The target is antibiotic biosynthesis monooxygenase from Ciceribacter.

Target sequence: MIVEYIRYQLKQHTPEELVAAYRKAQESLKAAPECHGVELSHCVEDPSSLTLRILWTSTEDHLRGFRKGAHFPPFLAAIRPFVSEIAEMQHYAVTDVDWQR

Starting minibinder sequence: GKKYTKKEKEELVDKVAKILLEEFKEMREELKKAKSEKEKREIEKKYYDKIIEKLKPILPEATGPAFKFFIRGGPDDAEEAREMARRIVEVFN

This is the structural model for those sequences.
Amino acid sequence: MIVEYIRYQLKQHTPEELVAAYRKAQESLKAAPECHGVELSHCVEDPSSLTLRILWTSTEDHLRGFRKGAHFPPFLAAIRPFVSEIAEMQHYAVTDVDWQR
Amino acid sequence: GKKYTKKEKEELVDKVAKILLEEFKEMREELKKAKSEKEKREIEKKYYDKIIEKLKPILPEATGPAFKFFIRGGPDDAEEAREMARRIVEVFN
């Protein structure tokens, strides 16, 4: 499993607009078997910052599966207005430090 | 911004698509030879920087996380390269 974190730093859009966009975009993620989860969170310390967490089966399944598949065009259409406000975007391999109460 | 005729825009798309297709093809060949995750990161960064530098004369705004969003995964063939290039030209021209 690979985690993708995308941090938005909003300038021209409100947090509510981004949340609404991902409410629609998450349907494309749910439809893709290589996507195992999505979470969009407000930064408590900075109201203009939001972080998206997406679970992928692998980096290759994301970049060469989802992004080249039938669900990517509607996903892109939903979030395209916000792409210019992405501040950070990487894939992370979870270590053995992975505990949850 | 700058207005282009339909022909000029398609020519720009062709130039961008060629750069993407060639650079990602070369990157994938080098990645096959990489022996560590560190080497893979270095190869990816090298080609990312090459693409940005080659685009600078024709699309100087094509850089940063937004640009990375549009190009990551790269094109496998000419048709995909043109589709990706159209998206980039629309956003960064």

Every structure here was predicted, and every binding outcome was computed from those structures rather than measured.

## Trial 1: positions 70 and 76

With tyrosine in place of both Phe70 and Asp76, the binder was predicted to bind worse than the starting design, which remained the incumbent. Tyr70 kept the contact with target Val83 and added Leu76. Binder Asp76, in a loop, had formed salt bridges with target Arg64 and Lys68, whereas Tyr76 merely rested against Lys68. Losing an acid beside these positive charges was a plausible cost, although the paired mutations could not be judged separately.

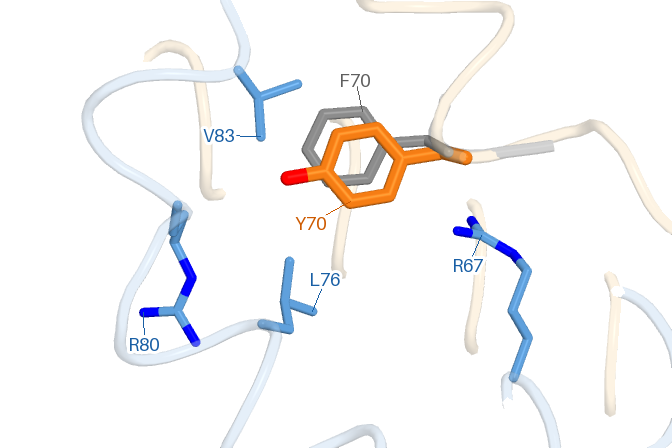
Tyrosine in place of Phe70 near target Leu76 and Val83, with the old side chain gray, the new one orange and target residues blue. In every panel, a dashed line is a polar contact in that particular model; only those that persist from model to model count as bonds in the text.

## Trial 2: positions 70 and 72

Leucine in place of Phe70 and methionine in place of Arg72 made the modelled interaction stronger. Leu70 still touched target Val83. The binder's loop residue Arg72 had formed a salt bridge with target Glu4, but it also lay near the like charge of Arg67. Met72 gave up that bridge, kept target Leu63, Arg67 and Met89, and added His62 and His91. A flexible, neutral chain may have fitted here without the repulsion. Binder Phe69 also gained target Ile6, while losing Phe72, Leu76 and Met89. This design became the incumbent.

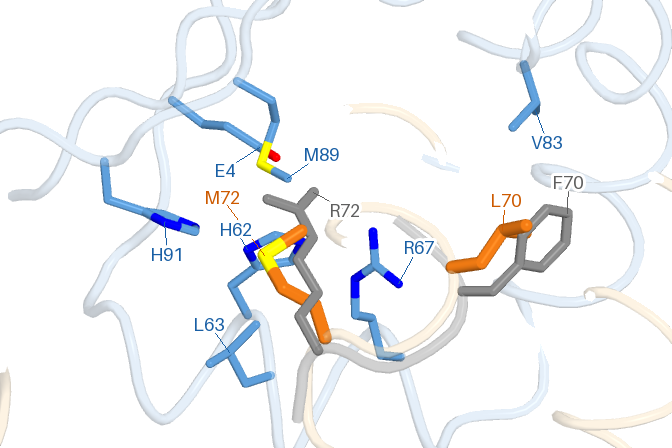
Methionine in place of Arg72 and leucine in place of Phe70, with target Glu4, His62, Arg67, Val83 and His91.

## Trial 3: positions 69 and 80

Predicted affinity was much lower with valine in place of Phe69 and asparagine in place of Glu80. From the binder's third helix, Phe69 had reached a hydrophobic patch formed by target Ile6, Ile79, Val83 and Ile86. Valine kept only Ile86 of these and picked up Met89, probably being too short to fill the space. In the fourth helix, Asn80 replaced a salt bridge to target Lys68 with a hydrogen bond. Either loss could have mattered.

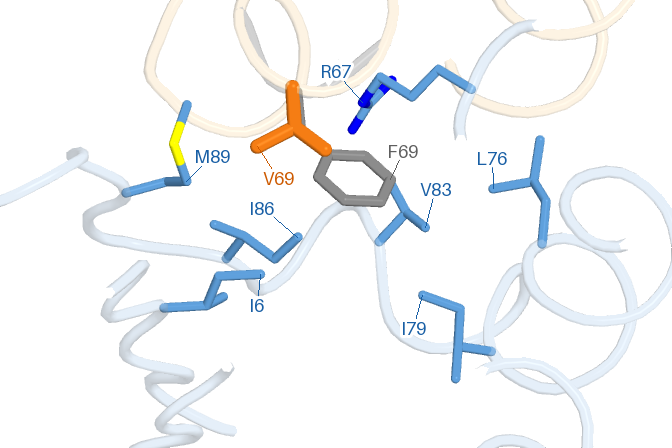
Valine in place of Phe69, with target Ile6, Ile79, Val83, Ile86 and Met89.

## Trial 4: positions 68 and 69

Histidine in place of Lys68, together with glutamine in place of Phe69, was predicted to be very harmful. His68 still lay against target Met89 but lacked the lysine's hydrogen bond to its backbone. Gln69 kept a backbone hydrogen bond to target Arg67 and contact with Ile86, but lost Ile6, Ile79 and Val83. A polar amide was probably a poor substitute for a ring among these greasy side chains.

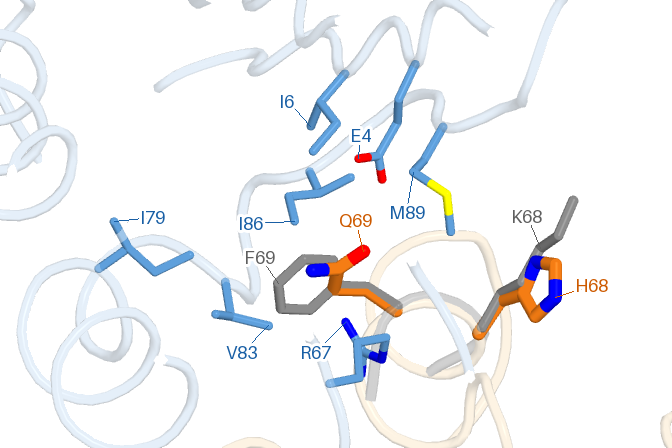
Glutamine in place of Phe69 and histidine in place of Lys68, near target Ile6, Ile86 and Met89.

## Trial 5: positions 65 and 66

The modelled interaction got weaker with isoleucine in place of Pro65 and asparagine in place of Ala66, both in the third helix. Ile65 kept target Ile86 and Ala87 and traded Glu88 for Met89. Asn66 added a hydrogen bond to the backbone of target Ser84, while binder Val91 lost touch with that serine. These contacts did not clearly explain the result. A new hydrogen bond need not help, since polar groups must shed water to form it.

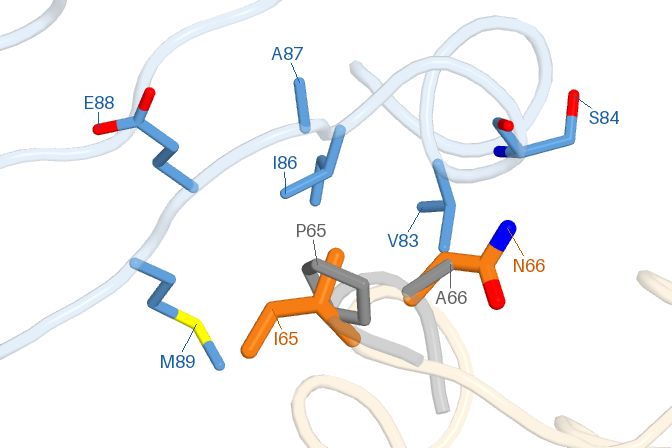
Isoleucine in place of Pro65 and asparagine in place of Ala66, beside target Ser84, Ile86, Ala87 and Glu88.

## Trial 6: positions 87 and 92

Carrying asparagine in place of Arg87 and tyrosine in place of Phe92, the binder was predicted to bind better. Both sites lay in the fourth helix. Arg87 had touched target Phe72 and Leu76, and Asn87 kept only Leu76. Neither residue at 92 made steady contact with the target. Elsewhere, binder Met72 gained a backbone hydrogen bond to target Arg67, and binder Ala66 lost target Val83. The contacts offered no clear reason for the gain. Both mutations were carried forward in the new incumbent.

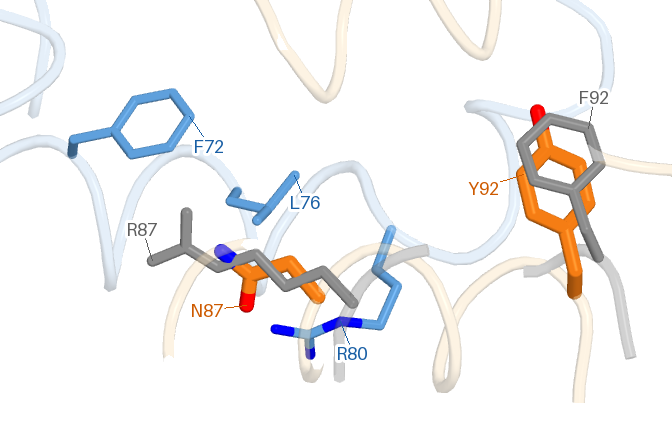
Asparagine in place of Arg87 and tyrosine in place of Phe92, shown with target Phe72, Leu76 and Arg80.

## Trial 7: positions 45 and 72

Glutamate in place of Lys45 and glutamine in place of Met72 were together predicted to be harmless, though no improvement, so the incumbent stayed. Position 45, in the second helix, had no steady target contact either way. Gln72 held target Leu63, Arg67 and Met89 but lost His62, His91 and the backbone hydrogen bond to Arg67. Neutral and similar in length to methionine, glutamine may have preserved the packing that mattered most.

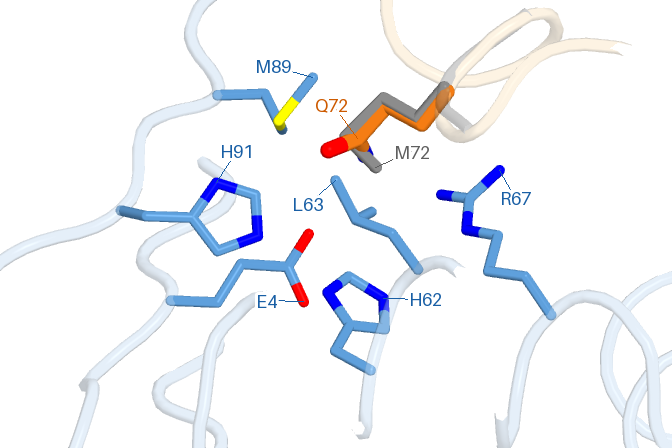
Glutamine in place of Met72, with target His62, Leu63, Arg67, Met89 and His91.

## Trial 8: positions 44 and 72

Predicted affinity was about the same with arginine in place of Glu44 and glutamine in place of Met72. Neither residue at 44 steadily touched the target. Gln72 again lost the target's histidines, but this time kept the backbone hydrogen bond to Arg67. The similar outcome with and without that bond suggested it was not decisive.

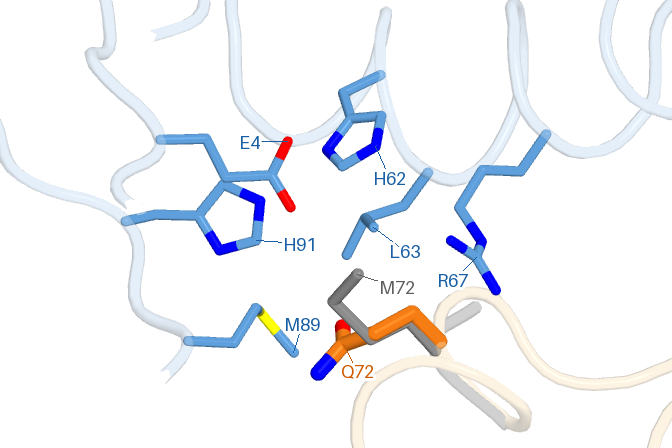
Glutamine in place of Met72, shown among target Leu63, Arg67 and Met89.

## Trial 9: positions 69 and 73

Asparagine in place of Phe69 and alanine in place of Gly73 weakened the modelled interaction. Asn69 added a hydrogen bond to target Arg67 but abandoned Ile6, Ile79 and Val83. In the binder's loop, Gly73 had only grazed the target, while Ala73 rested on Arg67. Binder Arg28 also came near the like charges of target Arg64 and Lys68. The new contacts apparently could not offset this repulsion and the lost hydrophobic packing.

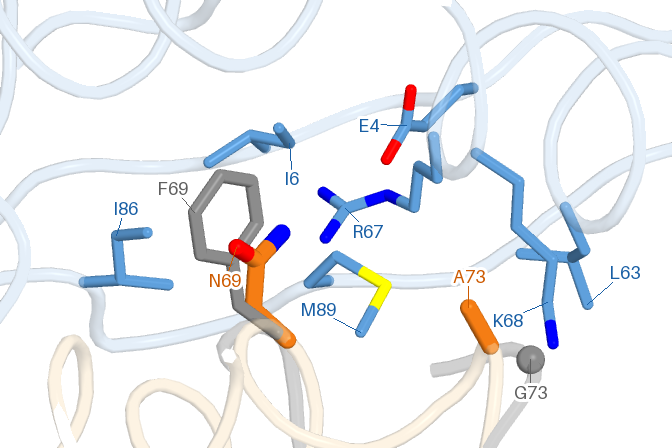
Asparagine in place of Phe69 and alanine in place of Gly73, near target Ile6, Arg67 and Ile86.

## Trial 10: positions 74 and 87

The design with aspartate in place of both Gly74 and Asn87 was predicted to bind worse. Asp74 kept the backbone hydrogen bond to target Lys68, and Asp87 still touched target Leu76, but neither acid formed a salt bridge. Meanwhile, binder Glu90 lost its bridge to target Arg80. Negative charge seemed useful only where it could pair with a positive group.

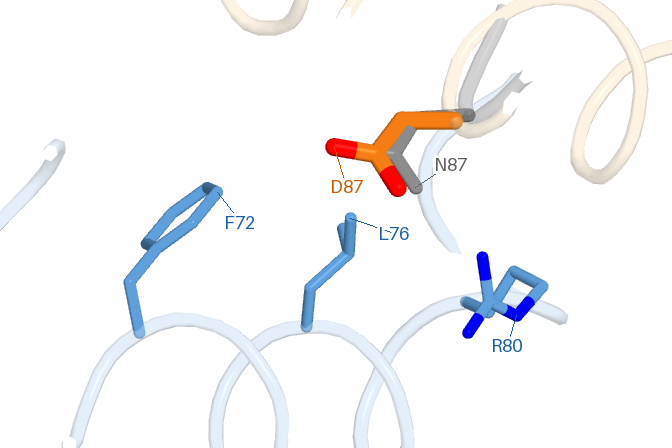
Aspartate in place of Asn87, with target Phe72, Leu76 and Arg80.

## Trial 11: positions 72 and 91

Phenylalanine in place of Met72, paired with threonine in place of Val91, lowered the predicted affinity. The ring touched the same target residues as methionine but lacked the backbone hydrogen bond to Arg67. In the fourth helix, Thr91 kept target Val83 and lost Ser84. A rigid ring may have fitted less comfortably than a flexible chain, or a hydroxyl may have suited Val83 poorly.

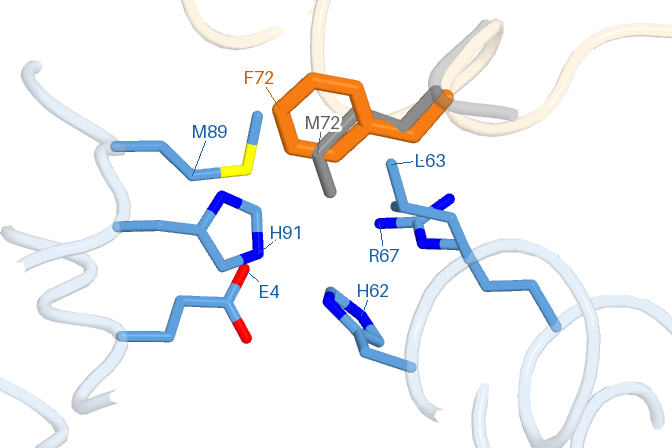
Phenylalanine in place of Met72, with target His62, Leu63, Arg67, Met89 and His91.

## Trial 12: positions 66 and 87

With lysine in place of Ala66 and serine in place of Asn87, the modelled interaction became much weaker. Lys66 touched target Val83 as well as Ser84, but binder Pro65 lost target Ile86 and binder Val91 lost target Ser84. Ser87 only brushed the Leu76 that asparagine had rested on. Like asparagine earlier, a larger residue at 66 may have crowded this edge, though the shorter serine could also have contributed.

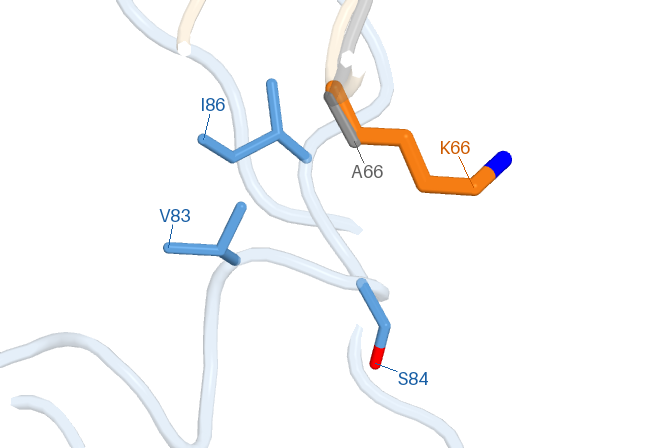
Lysine in place of Ala66, beside target Val83, Ser84 and Ile86.

## Trial 13: positions 69 and 90

Isoleucine in place of Phe69 and leucine in place of Glu90 were predicted to be very harmful as a pair. Ile69 touched target Ile86 and Met89 but lost Ile6, Ile79, Val83 and the backbone hydrogen bond to Arg67. Leu90, in the fourth helix, lay against target Arg80 but could not reproduce glutamate's salt bridge. Hydrophobic character alone seemed insufficient at 69.

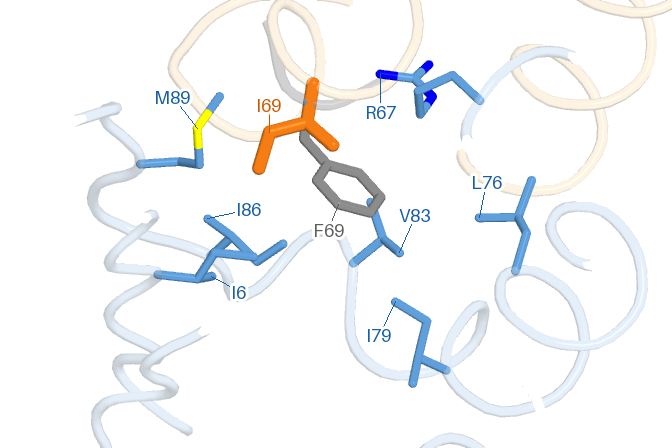
Isoleucine in place of Phe69, with target Ile6, Arg67, Ile79, Val83 and Ile86.

## Trial 14: positions 69 and 74

The binder was predicted to bind far worse with leucine in place of Phe69 and lysine in place of Gly74. Leu69 touched target Arg67, Val83 and Met89 but missed Ile6, Ile79 and Ile86, apparently lacking the ring's reach. Lys74 preserved the backbone hydrogen bond to target Lys68, yet brought positive charge to an already positive region, a possible further cost.

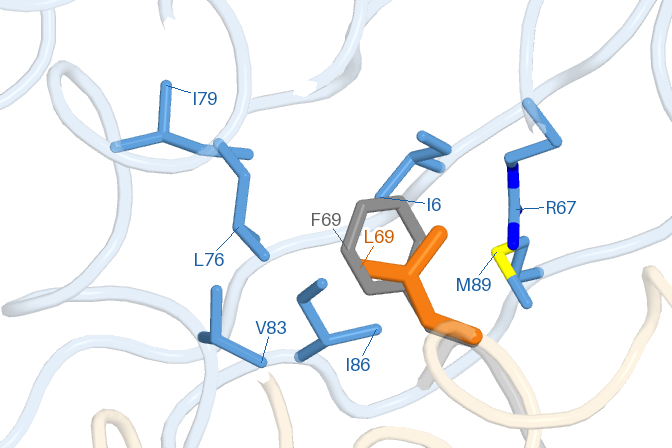
Leucine in place of Phe69, with target Ile6, Ile79, Val83, Ile86 and Met89.

## Trial 15: positions 69 and 76

Leucine in place of Phe69 and arginine in place of Asp76 sharply lowered the predicted affinity. Leu69 lost the whole hydrophobic patch, packing only against target Met89. Arg76 scarcely reached target Arg64 and Lys68, with which aspartate had formed salt bridges. Packing and charge pairing were lost together, so their shares could not be separated.

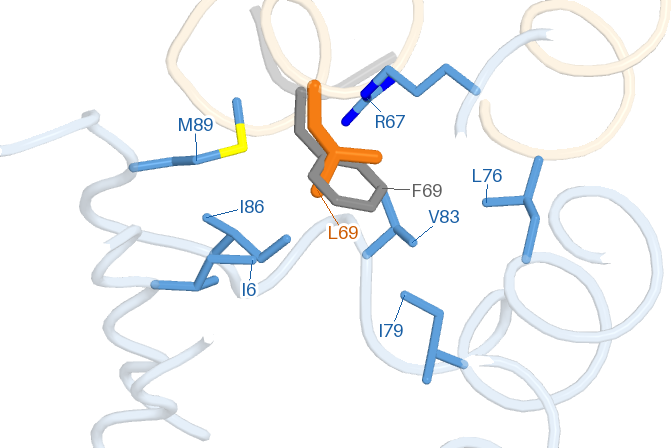
Leucine in place of Phe69, shown near target Arg67, Ile86 and Met89.

## Trial 16: positions 70 and 74

Tryptophan in place of Leu70 and methionine in place of Gly74 left the modelled interaction far weaker. Trp70 spread beyond target Val83 to Leu76 and Arg80, and Met74 kept the backbone hydrogen bond to target Lys68. However, binder Phe69 lost target Ile6, and binder Met72 lost target His62 and its hydrogen bond to Arg67. The bulky ring may have displaced its neighbours, or the loop may have needed glycine's flexibility.

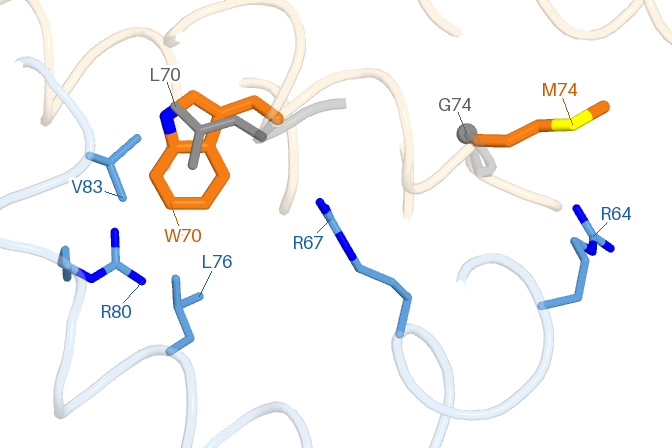
Tryptophan in place of Leu70 and methionine in place of Gly74, with target Arg64, Leu76, Arg80 and Val83.

## Trial 17: positions 22 and 72

Lysine in place of Glu22 and glutamine in place of Met72 left the modelled interaction essentially unchanged, and the incumbent stayed. Position 22, in the first helix, had no steady target contact before or after. Gln72 once more kept target Leu63, Arg67 and Met89 while losing His62 and His91, suggesting that the histidine contacts were dispensable.

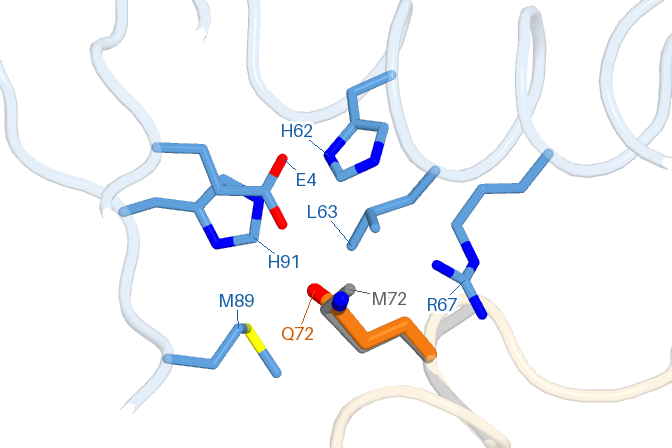
Glutamine in place of Met72, near target His62, Leu63, Arg67, Met89 and His91.

## What the predictions favor

The best design came from trial 6, with leucine in place of Phe70, methionine in place of Arg72, asparagine in place of Arg87 and tyrosine in place of Phe92. It was predicted to bind far better than the start, and its interface was modelled with confidence.

Final sequence: GKKYTKKEKEELVDKVAKILLEEFKEMREELKKAKSEKEKREIEKKYYDKIIEKLKPILPEATGPAFKFLIMGGPDDAEEAREMARNIVEVYN

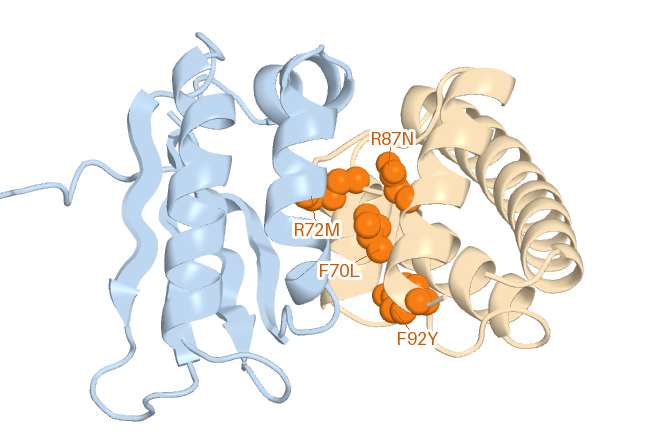
The final complex, with the target pale blue, the binder pale orange and the side chains that differ from the start as orange spheres.

Mutations always came in pairs, so preferences at single positions remain inferences. The predictions most consistently favor phenylalanine at binder position 69, reaching target Ile6, Ile79, Val83 and Ile86. Every design with an aliphatic or polar replacement had lower predicted affinity. Position 72 appears to suit a flexible, neutral chain, methionine or glutamine, against target Leu63, Arg67 and Met89.

The predictions also favor acids that pair directly with the target's positive charges: binder Asp76 with Arg64 and Lys68, Glu80 with Lys68, and Glu90 with Arg80. Around this core, they support keeping binder Pro65 and Ala66 along the target's Ser84 to Glu88 stretch, Lys68 against target Met89, Leu70 and Val91 against target Val83, and Asn87 against target Leu76. They argue against bulky rings at 70, larger residues at 66, replacing the loop glycines at 73 and 74, and bringing positive charge near target Arg64, Arg67 and Lys68.